# Varying a nanobody against a NigD-like protein

The target is a NigD-like C-terminal beta sandwich domain-containing protein from Prevotellaceae.

Target sequence: MPILPSTSCVRSRRLWLAGLLAATLAACTTDTYQSGDGRYSYLRADFGLVHTADSVRADWLLTDGGDSVRFASPVRVGWAAKADTFYRALVYYDSQARTVFSATPVVVAEPLPKKTAGSLPDDPLTIESLWVGGGFLNIGFALKTGRAEGLDARQQLGLVLDTVTVSADGHRYVTLLLTHAQNGVPQYYTTRGYMSMPVDKGLRACTVRLSANTYAGRKTYTVEL

Starting nanobody, numbered sequentially: QVQLQESGGGLVQPGGSLRLSCAASGSLDGLHFMGWYRQDPGKGRELVALITAEGLTGYAGSVKGRFTISRDNAKNTVYLEMSSLKPEDTAVYYCNALIRESEYFQSEFWGQGTQVTVSS

Modelled complex:
Amino acid sequence: MPILPSTSCVRSRRLWLAGLLAATLAACTTDTYQSGDGRYSYLRADFGLVHTADSVRADWLLTDGGDSVRFASPVRVGWAAKADTFYRALVYYDSQARTVFSATPVVVAEPLPKKTAGSLPDDPLTIESLWVGGGFLNIGFALKTGRAEGLDARQQLGLVLDTVTVSADGHRYVTLLLTHAQNGVPQYYTTRGYMSMPVDKGLRACTVRLSANTYAGRKTYTVEL
Amino acid sequence: QVQLQESGGGLVQPGGSLRLSCAASGSLDGLHFMGWYRQDPGKGRELVALITAEGLTGYAGSVKGRFTISRDNAKNTVYLEMSSLKPEDTAVYYCNALIRESEYFQSEFWGQGTQVTVSS
């Protein structure tokens, strides 16, 4: 999936339906659910902010597309400890019935300055998507994982601010490193996740270069903020 | 690791019925949902129906009222009962399981697919 060039920055990004040939297809689109029925589909999967009515119970979702979805009944989100606040999530739901099938947290990360990041682990991963939506730069990634009895190691990802440069015409370029430590976790099958970096006033109108070590070598991906 | 095996596809006349089965082996710990996707030649996969670990079901608008998903927990098997079949339902149907690997990581597992053909 190409990183959005500056000429196509008006588009929101797609939910991945997962699968070997994911719906990370192509092209700029505002449709957050691309398979099947299109806008007639009641089955949706949207990135957004879930609101917690109290600890571990979510009551509504603000999608990256700007829709407000009040859930038909409260949804248990055991990963959401604070009441009356928002959490970044990927939500599978029926948009007509407002029934939630799954709500999965999405990591929200501020990049660490390189000088404070310490070691920069460089185990490989796959970048599957990179897009701007919902006020975030969003990174979809895949890595190899596995379960074994007695395994207590965990893989670790990090986002590091490498450089900020300004060209002669005043345009800003920001290089980010996505770091990965396998930490001895087995590599039996693929797992996927997402990371969202807030796009604040300090990052507007710049070019981001995301550098990552992939299973096919180090690659750089570019997106306009 | 989860392995999924579909069965029950075939040729059926318009208006007919068919039952797909998907037997799962391996651990389903952390299951979000199991579901059925379908794929027309030259198109991406479309989510058709899902059933959560808790038994909550969801359907695409094009099949709602005609298809029913169910699960037999004792057999770790998910079924798709398809009725009032139309030529537009012709596709390869794939069983899928979405499993929470950790708080922030998910894994998907797929069957190999079973063909459904609706034609006279």

All structures and binding outcomes here are computed rather than measured.

## 1. Q106N and F109Y

In the binder's CDR3, Q106 touches target T104 and makes backbone hydrogen bonds with T191 and R192. Binder F109 rests on target Y189. Is this variant a stronger or weaker binder than the starting baseline?

Prediction: Weaker, so the baseline stays.

N106 keeps only the T191 bond, while Y109 adds a hydrogen bond to Y189. Asparagine may be too short here, though neither replacement is tested alone.

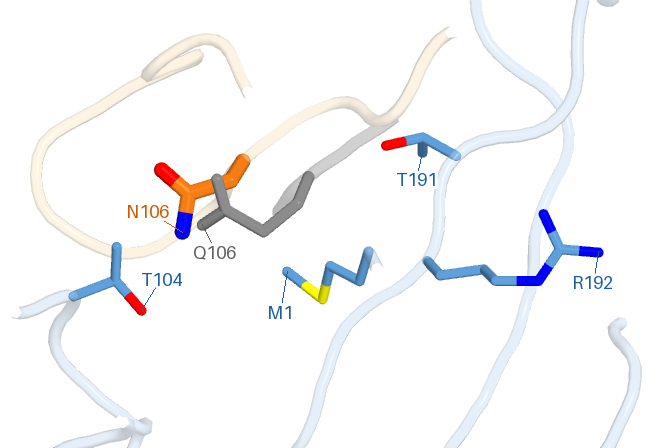
Q106N near target T104, T191 and R192, with the old side chain gray, the new one orange and target residues blue. Only one of the repeated predictions is pictured each time, with dashes for its possible hydrogen bonds; the discussion ignores those that don't recur across predictions.

## 2. S27A, D29L and T52L

S27 and D29 in CDR1 graze target R147, and T52 in CDR2 lies against target F101. Should these replacements enhance or reduce affinity?

Prediction: Reduce it greatly. They are discarded.

The variant cannot be placed reliably on the target, so contacts offer no explanation.

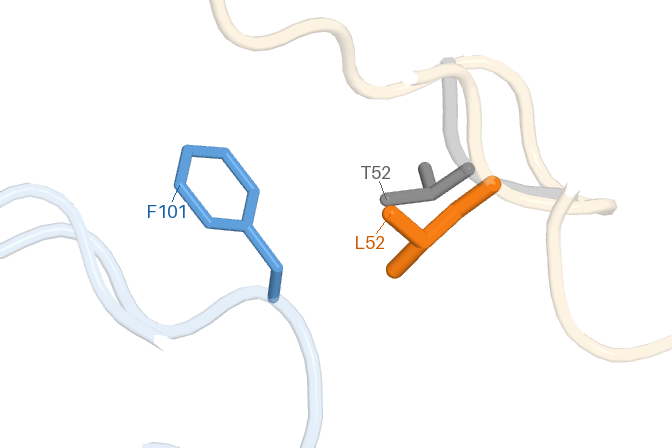
T52L beside target F101.

## 3. F105M

F105 in CDR3 sits among target F141, L143, L157 and T191. Does this variant retain, exceed or fall short of the baseline's binding?

Prediction: It exceeds it and becomes the baseline.

The binder shifts, and M105 trades L157 for R192 and G193 while keeping the other neighbors. Flexible, nonpolar methionine probably fits this largely hydrophobic patch better than a rigid ring.

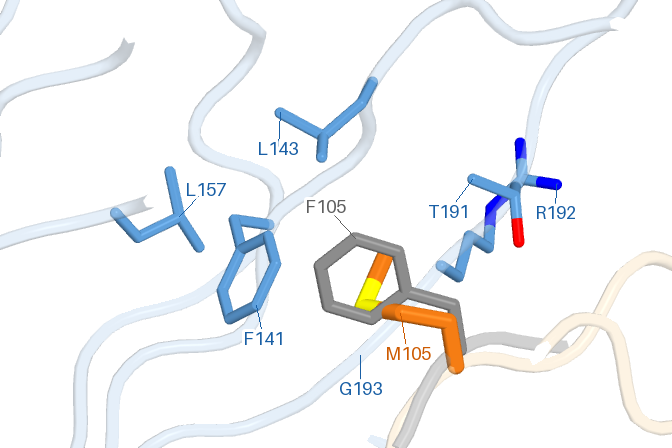
F105M among target F141, L143, L157 and T191 to G193.

## 4. L56T, E101F and Y104R

L56 in CDR2 touches target F101. In CDR3, E101 contacts target T145 and T191 and hydrogen-bonds to Y189, while Y104 covers target P105, V106 and V107. Does binding drop?

Prediction: Yes, steeply. The baseline stands.

T56 still reaches target F101, but the new CDR3 side chains make only glancing contact, and binder M105 loses much of its packing. Charged arginine likely suits the proline and valine surface poorly, and losing the Y189 bond may add to the cost.

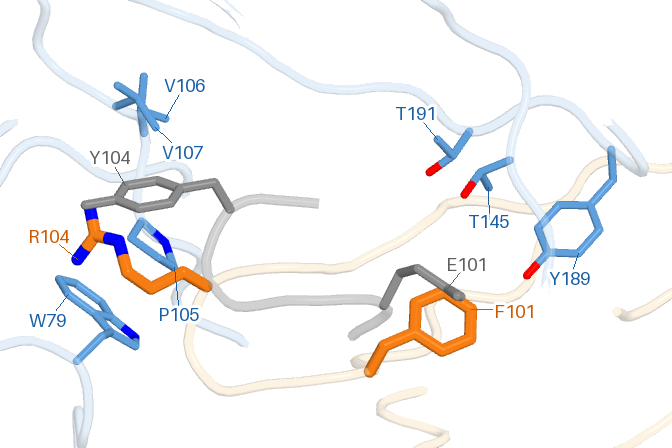
Y104R and E101F near target W79, P105 to V107 and Y189.

## 5. S27F, F33L and Y104W

In CDR1, S27 has no stable partner and F33 leans on target Y92. Y104 in CDR3 spans target P105 to V107. Is the variant stronger or weaker than the baseline?

Prediction: Much weaker, and it is set aside.

F27 reaches target R147, but L33 only brushes Y92 and W104 loses V106. A smaller side chain at 33 or a bulkier one at 104 may spoil the fit.

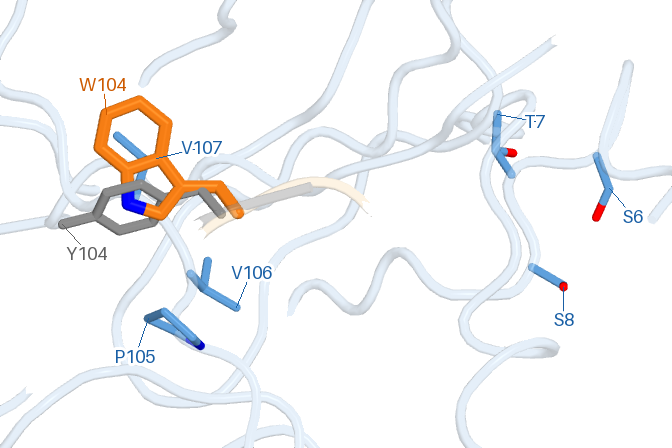
Y104W near target P105 to V107 and S6 to S8.

## 6. T57I and Q106R

T57 in CDR2 grazes target F101. Q106 in CDR3 hydrogen-bonds to target T104 and makes backbone bonds with T191 and R192. Is the pair expected to enhance or reduce affinity?

Prediction: Enhance it. Both join M105 in the baseline.

R106 keeps those bonds and also lies against T104, and binder F33 gains target S102. I57 remains peripheral, so arginine's longer reach is the likelier cause, though it is not isolated.

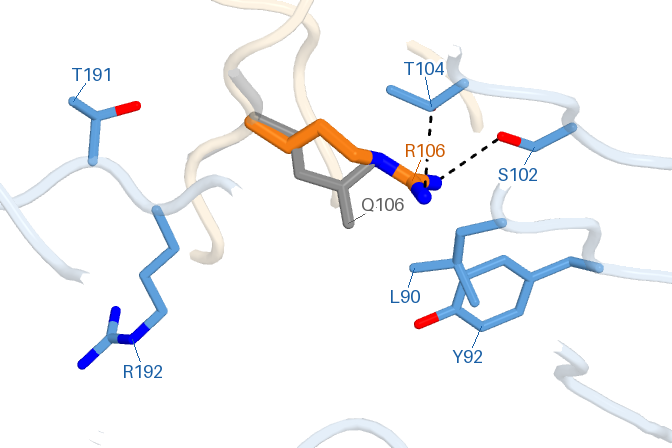
Q106R among target Y92, S102, T104, T191 and R192.

## 7. L98E, M105Q and S107T

In CDR3, L98 touches target Y92, M105 occupies the patch around target F141 and L143, and S107 hydrogen-bonds to target T191 and the T190 backbone. Does the variant match, exceed or fall short of baseline binding?

Prediction: It falls far short and is discarded.

E98 hardly reaches Y92, and Q105 and T107 each keep only T191. Placing polar groups where nonpolar side chains pack is a plausible cause.

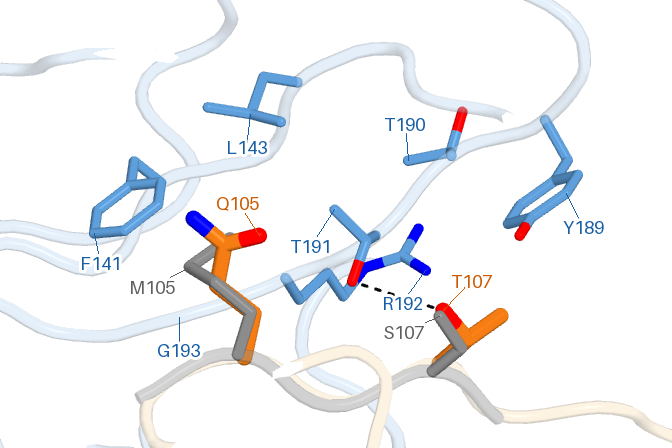
M105Q and S107T near target F141, L143 and Y189 to G193.

## 8. T52W and M105Y

T52 in CDR2 meets target F101, while M105 in CDR3 contacts target F141, L143 and T191 to G193. Does binding drop?

Prediction: Yes, sharply. The baseline is unchanged.

No dependable bound arrangement emerges. Either larger ring could crowd the interface, but that is conjecture.

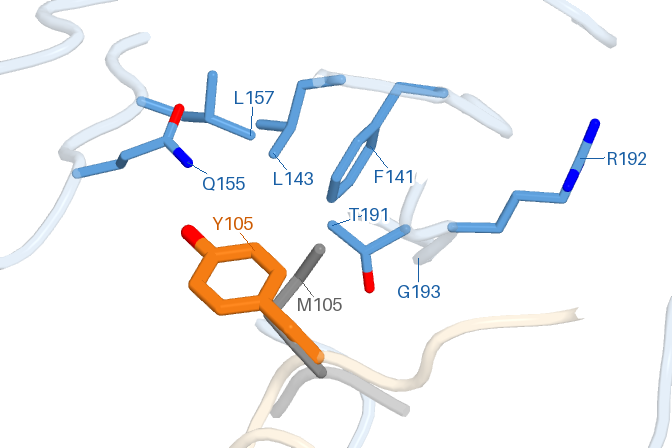
M105Y near target F141, L143, L157 and T191 to G193.

## 9. D29Y, E103Q and S107P

D29 in CDR1 lacks a consistent partner. In CDR3, E103 rests on target W79, and S107 hydrogen-bonds to target T190 and T191. Is this a stronger or weaker binder?

Prediction: Far weaker, so nothing carries forward.

The modelled complex is too uncertain to interpret. Proline lacks both serine's hydroxyl and a backbone NH, so it may disrupt bonding to the target strand.

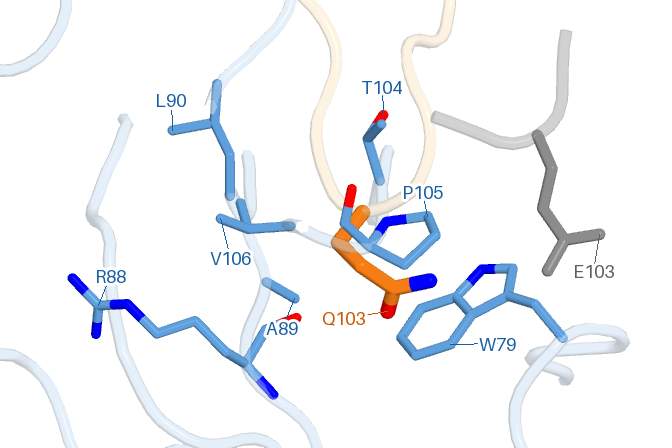
E103Q, with the variant laid onto the earlier design's pose, near target W79, L90 and P105.

## 10. S27E

S27 in CDR1 makes no lasting contact with the target. Should glutamate enhance or reduce affinity?

Prediction: Reduce it. Serine stays.

Binder E27 and E101 both form salt bridges with target R147. However, the binder shifts, and its H32, K64 and L98 lose packing against target S102, Y42 and Y92, respectively. The new charge pairing seems to cost more elsewhere than it returns.

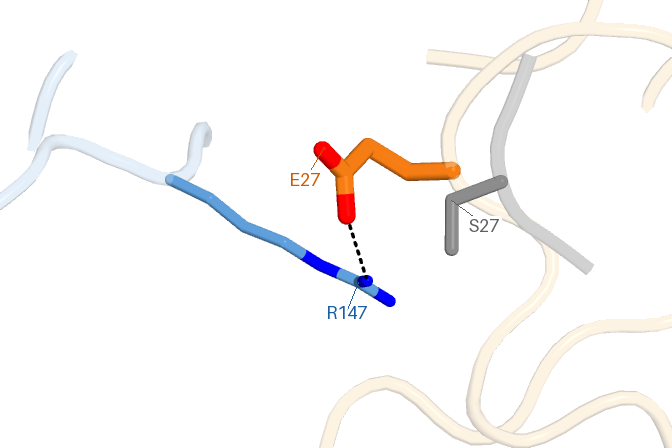
S27E beside target R147.

## 11. Y104F and R106H

In CDR3, Y104 covers target P105 to V107, and R106 engages target T104, T191 and R192. Does the variant retain, exceed or fall short of baseline binding?

Prediction: It falls short and is not kept.

F104 preserves the ring's contacts. H106 keeps the backbone bonds but leaves T104 to lean on R192, which suggests that the shorter histidine is the costlier replacement.

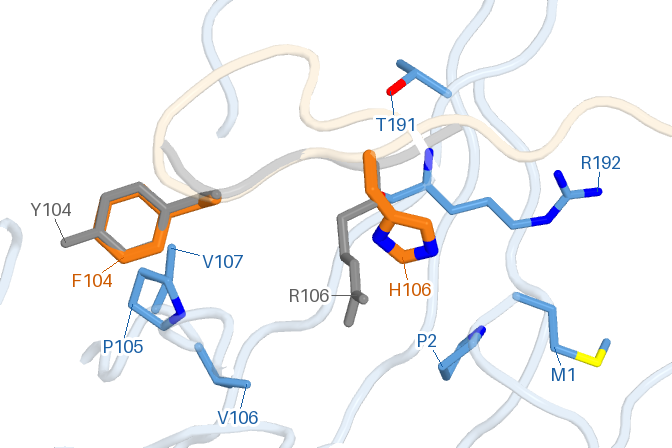
Y104F and R106H near target P105 to V107, T191 and R192.

## 12. R106E

R106 in CDR3 lies against target T104 and hydrogen-bonds to it, alongside backbone bonds with T191 and R192. Does binding drop when its charge is reversed?

Prediction: Yes, by a wide margin. Arginine stays.

The backbone bonds survive, but the T104 contacts vanish and binder F33 loses target S102. This lone replacement shows that the side chain matters in the model, perhaps through reach, charge or hydrogen-bond donation.

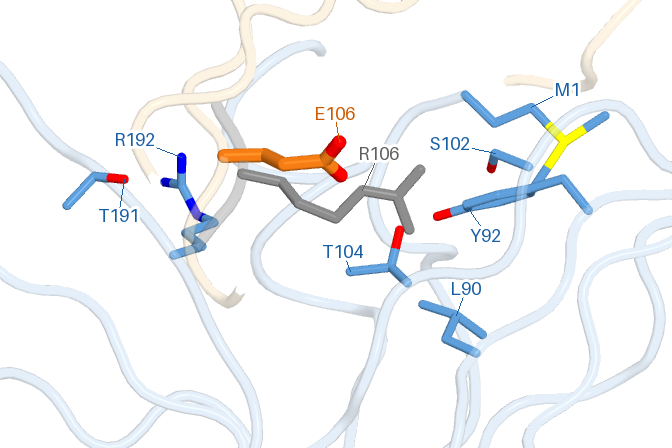
R106E among target Y92, S102, T104, T191 and R192.

## 13. S107T

S107 in CDR3 hydrogen-bonds to target T191 and the T190 backbone. Does threonine make a stronger or weaker binder?

Prediction: Neither; it binds about equally. The baseline keeps serine.

T107 retains the T191 bond and exchanges the T190 bond for contact with target Y189, apparently an even trade. This points to L98E, M105Q or both as the trouble in variant 7.

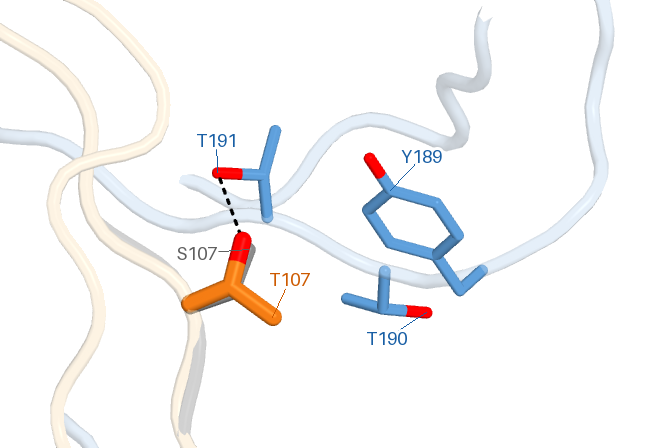
S107T beside target Y189, T190 and T191.

## 14. L50N, Y59S and R106Q

In CDR2, L50 rests on target F101 and Y59 skims target Y42 and L43. R106 in CDR3 engages target T104, T191 and R192. Should affinity rise or fall?

Prediction: Fall substantially. The baseline holds.

N50 loses stable contact, binder T52 also leaves F101, and S59 only grazes L43. Q106 keeps the hydrogen bonds without the T104 packing. Earlier baselines tolerate glutamine here, so lost CDR2 packing probably contributes.

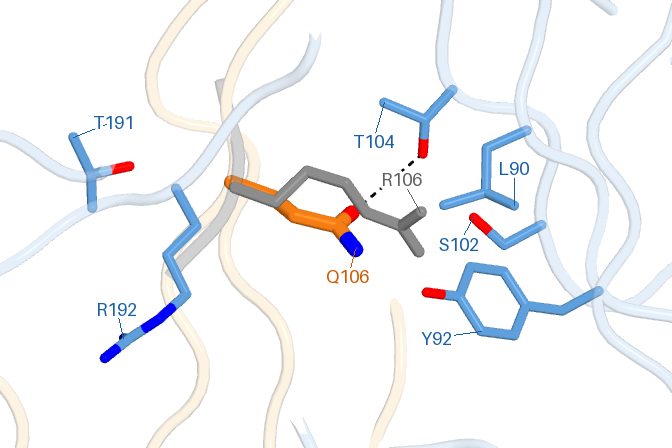
R106Q among target Y92, S102, T104, T191 and R192.

## 15. H32L, L56I and I57T

H32 in CDR1 touches and hydrogen-bonds to target S102. In CDR2, L56 lies on target F101, which I57 only brushes. Does the variant retain, exceed or fall short of baseline binding?

Prediction: It exceeds it, and all three replacements are kept.

L32 gives up the S102 bond, while I56 and T57 meet F101 much as before. The gains appear elsewhere: binder Y37 and L50 reach target Y33, and binder L47 pairs its backbone with target Q34. Engaging this loop may explain the result, but the contacts do not reveal which replacement brings it about.

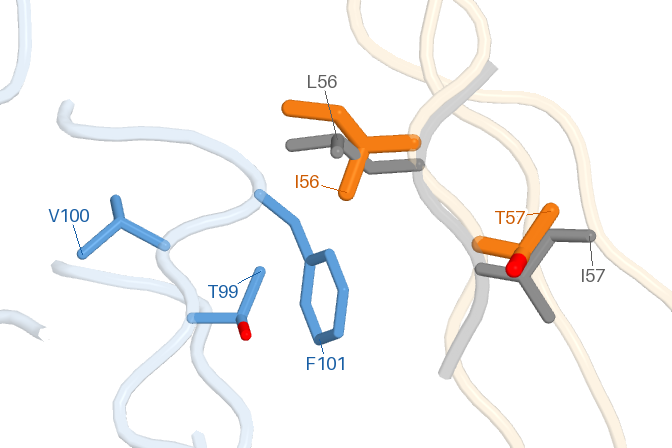
L56I and I57T near target T99, V100 and F101.

## What the predictions favor

The best design is variant 15, which carries H32L, L56I, F105M and Q106R and is predicted to bind far better than the start.

Final sequence: QVQLQESGGGLVQPGGSLRLSCAASGSLDGLLFMGWYRQDPGKGRELVALITAEGITGYAGSVKGRFTISRDNAKNTVYLEMSSLKPEDTAVYYCNALIRESEYMRSEFWGQGTQVTVSS

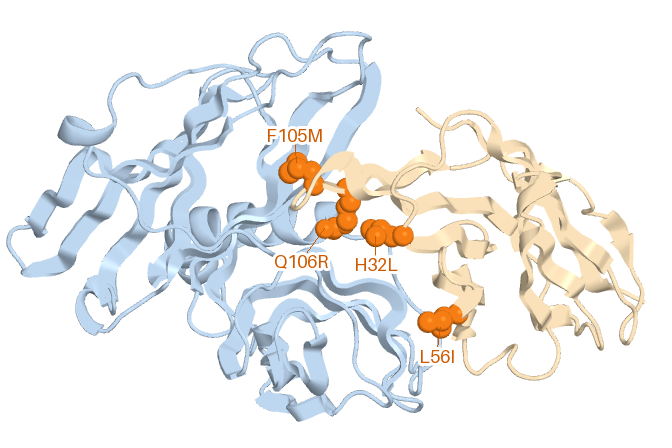
The final complex, with the target pale blue, the binder pale orange and side chains that differ from the start as orange spheres.

CDR3 carries much of the modelled interface. The clearest preferences are flexible, nonpolar methionine at 105, against target F141 and L143, and a long hydrogen-bond donor at 106. Arginine there bonds to target T104 or, in the final design, Y92. The predictions also favor keeping tyrosine at 104 over target P105 to V107, and a small hydroxyl side chain at 107 beside target T191.

Evidence from combined replacements supports keeping binder F33 and L98 on target Y92, nonpolar residues at 50 and 56 and a small one at 52 around target F101, and binder E101 beside target Y189. Framework Y37 and L47 extend the interface onto the target loop around Y33.

The predictions disfavor glutamate at binder positions 27 and 106. Less directly, they argue against polar replacements at hydrophobic contacts, extra bulk at 52, 104 or 105, and proline at 107.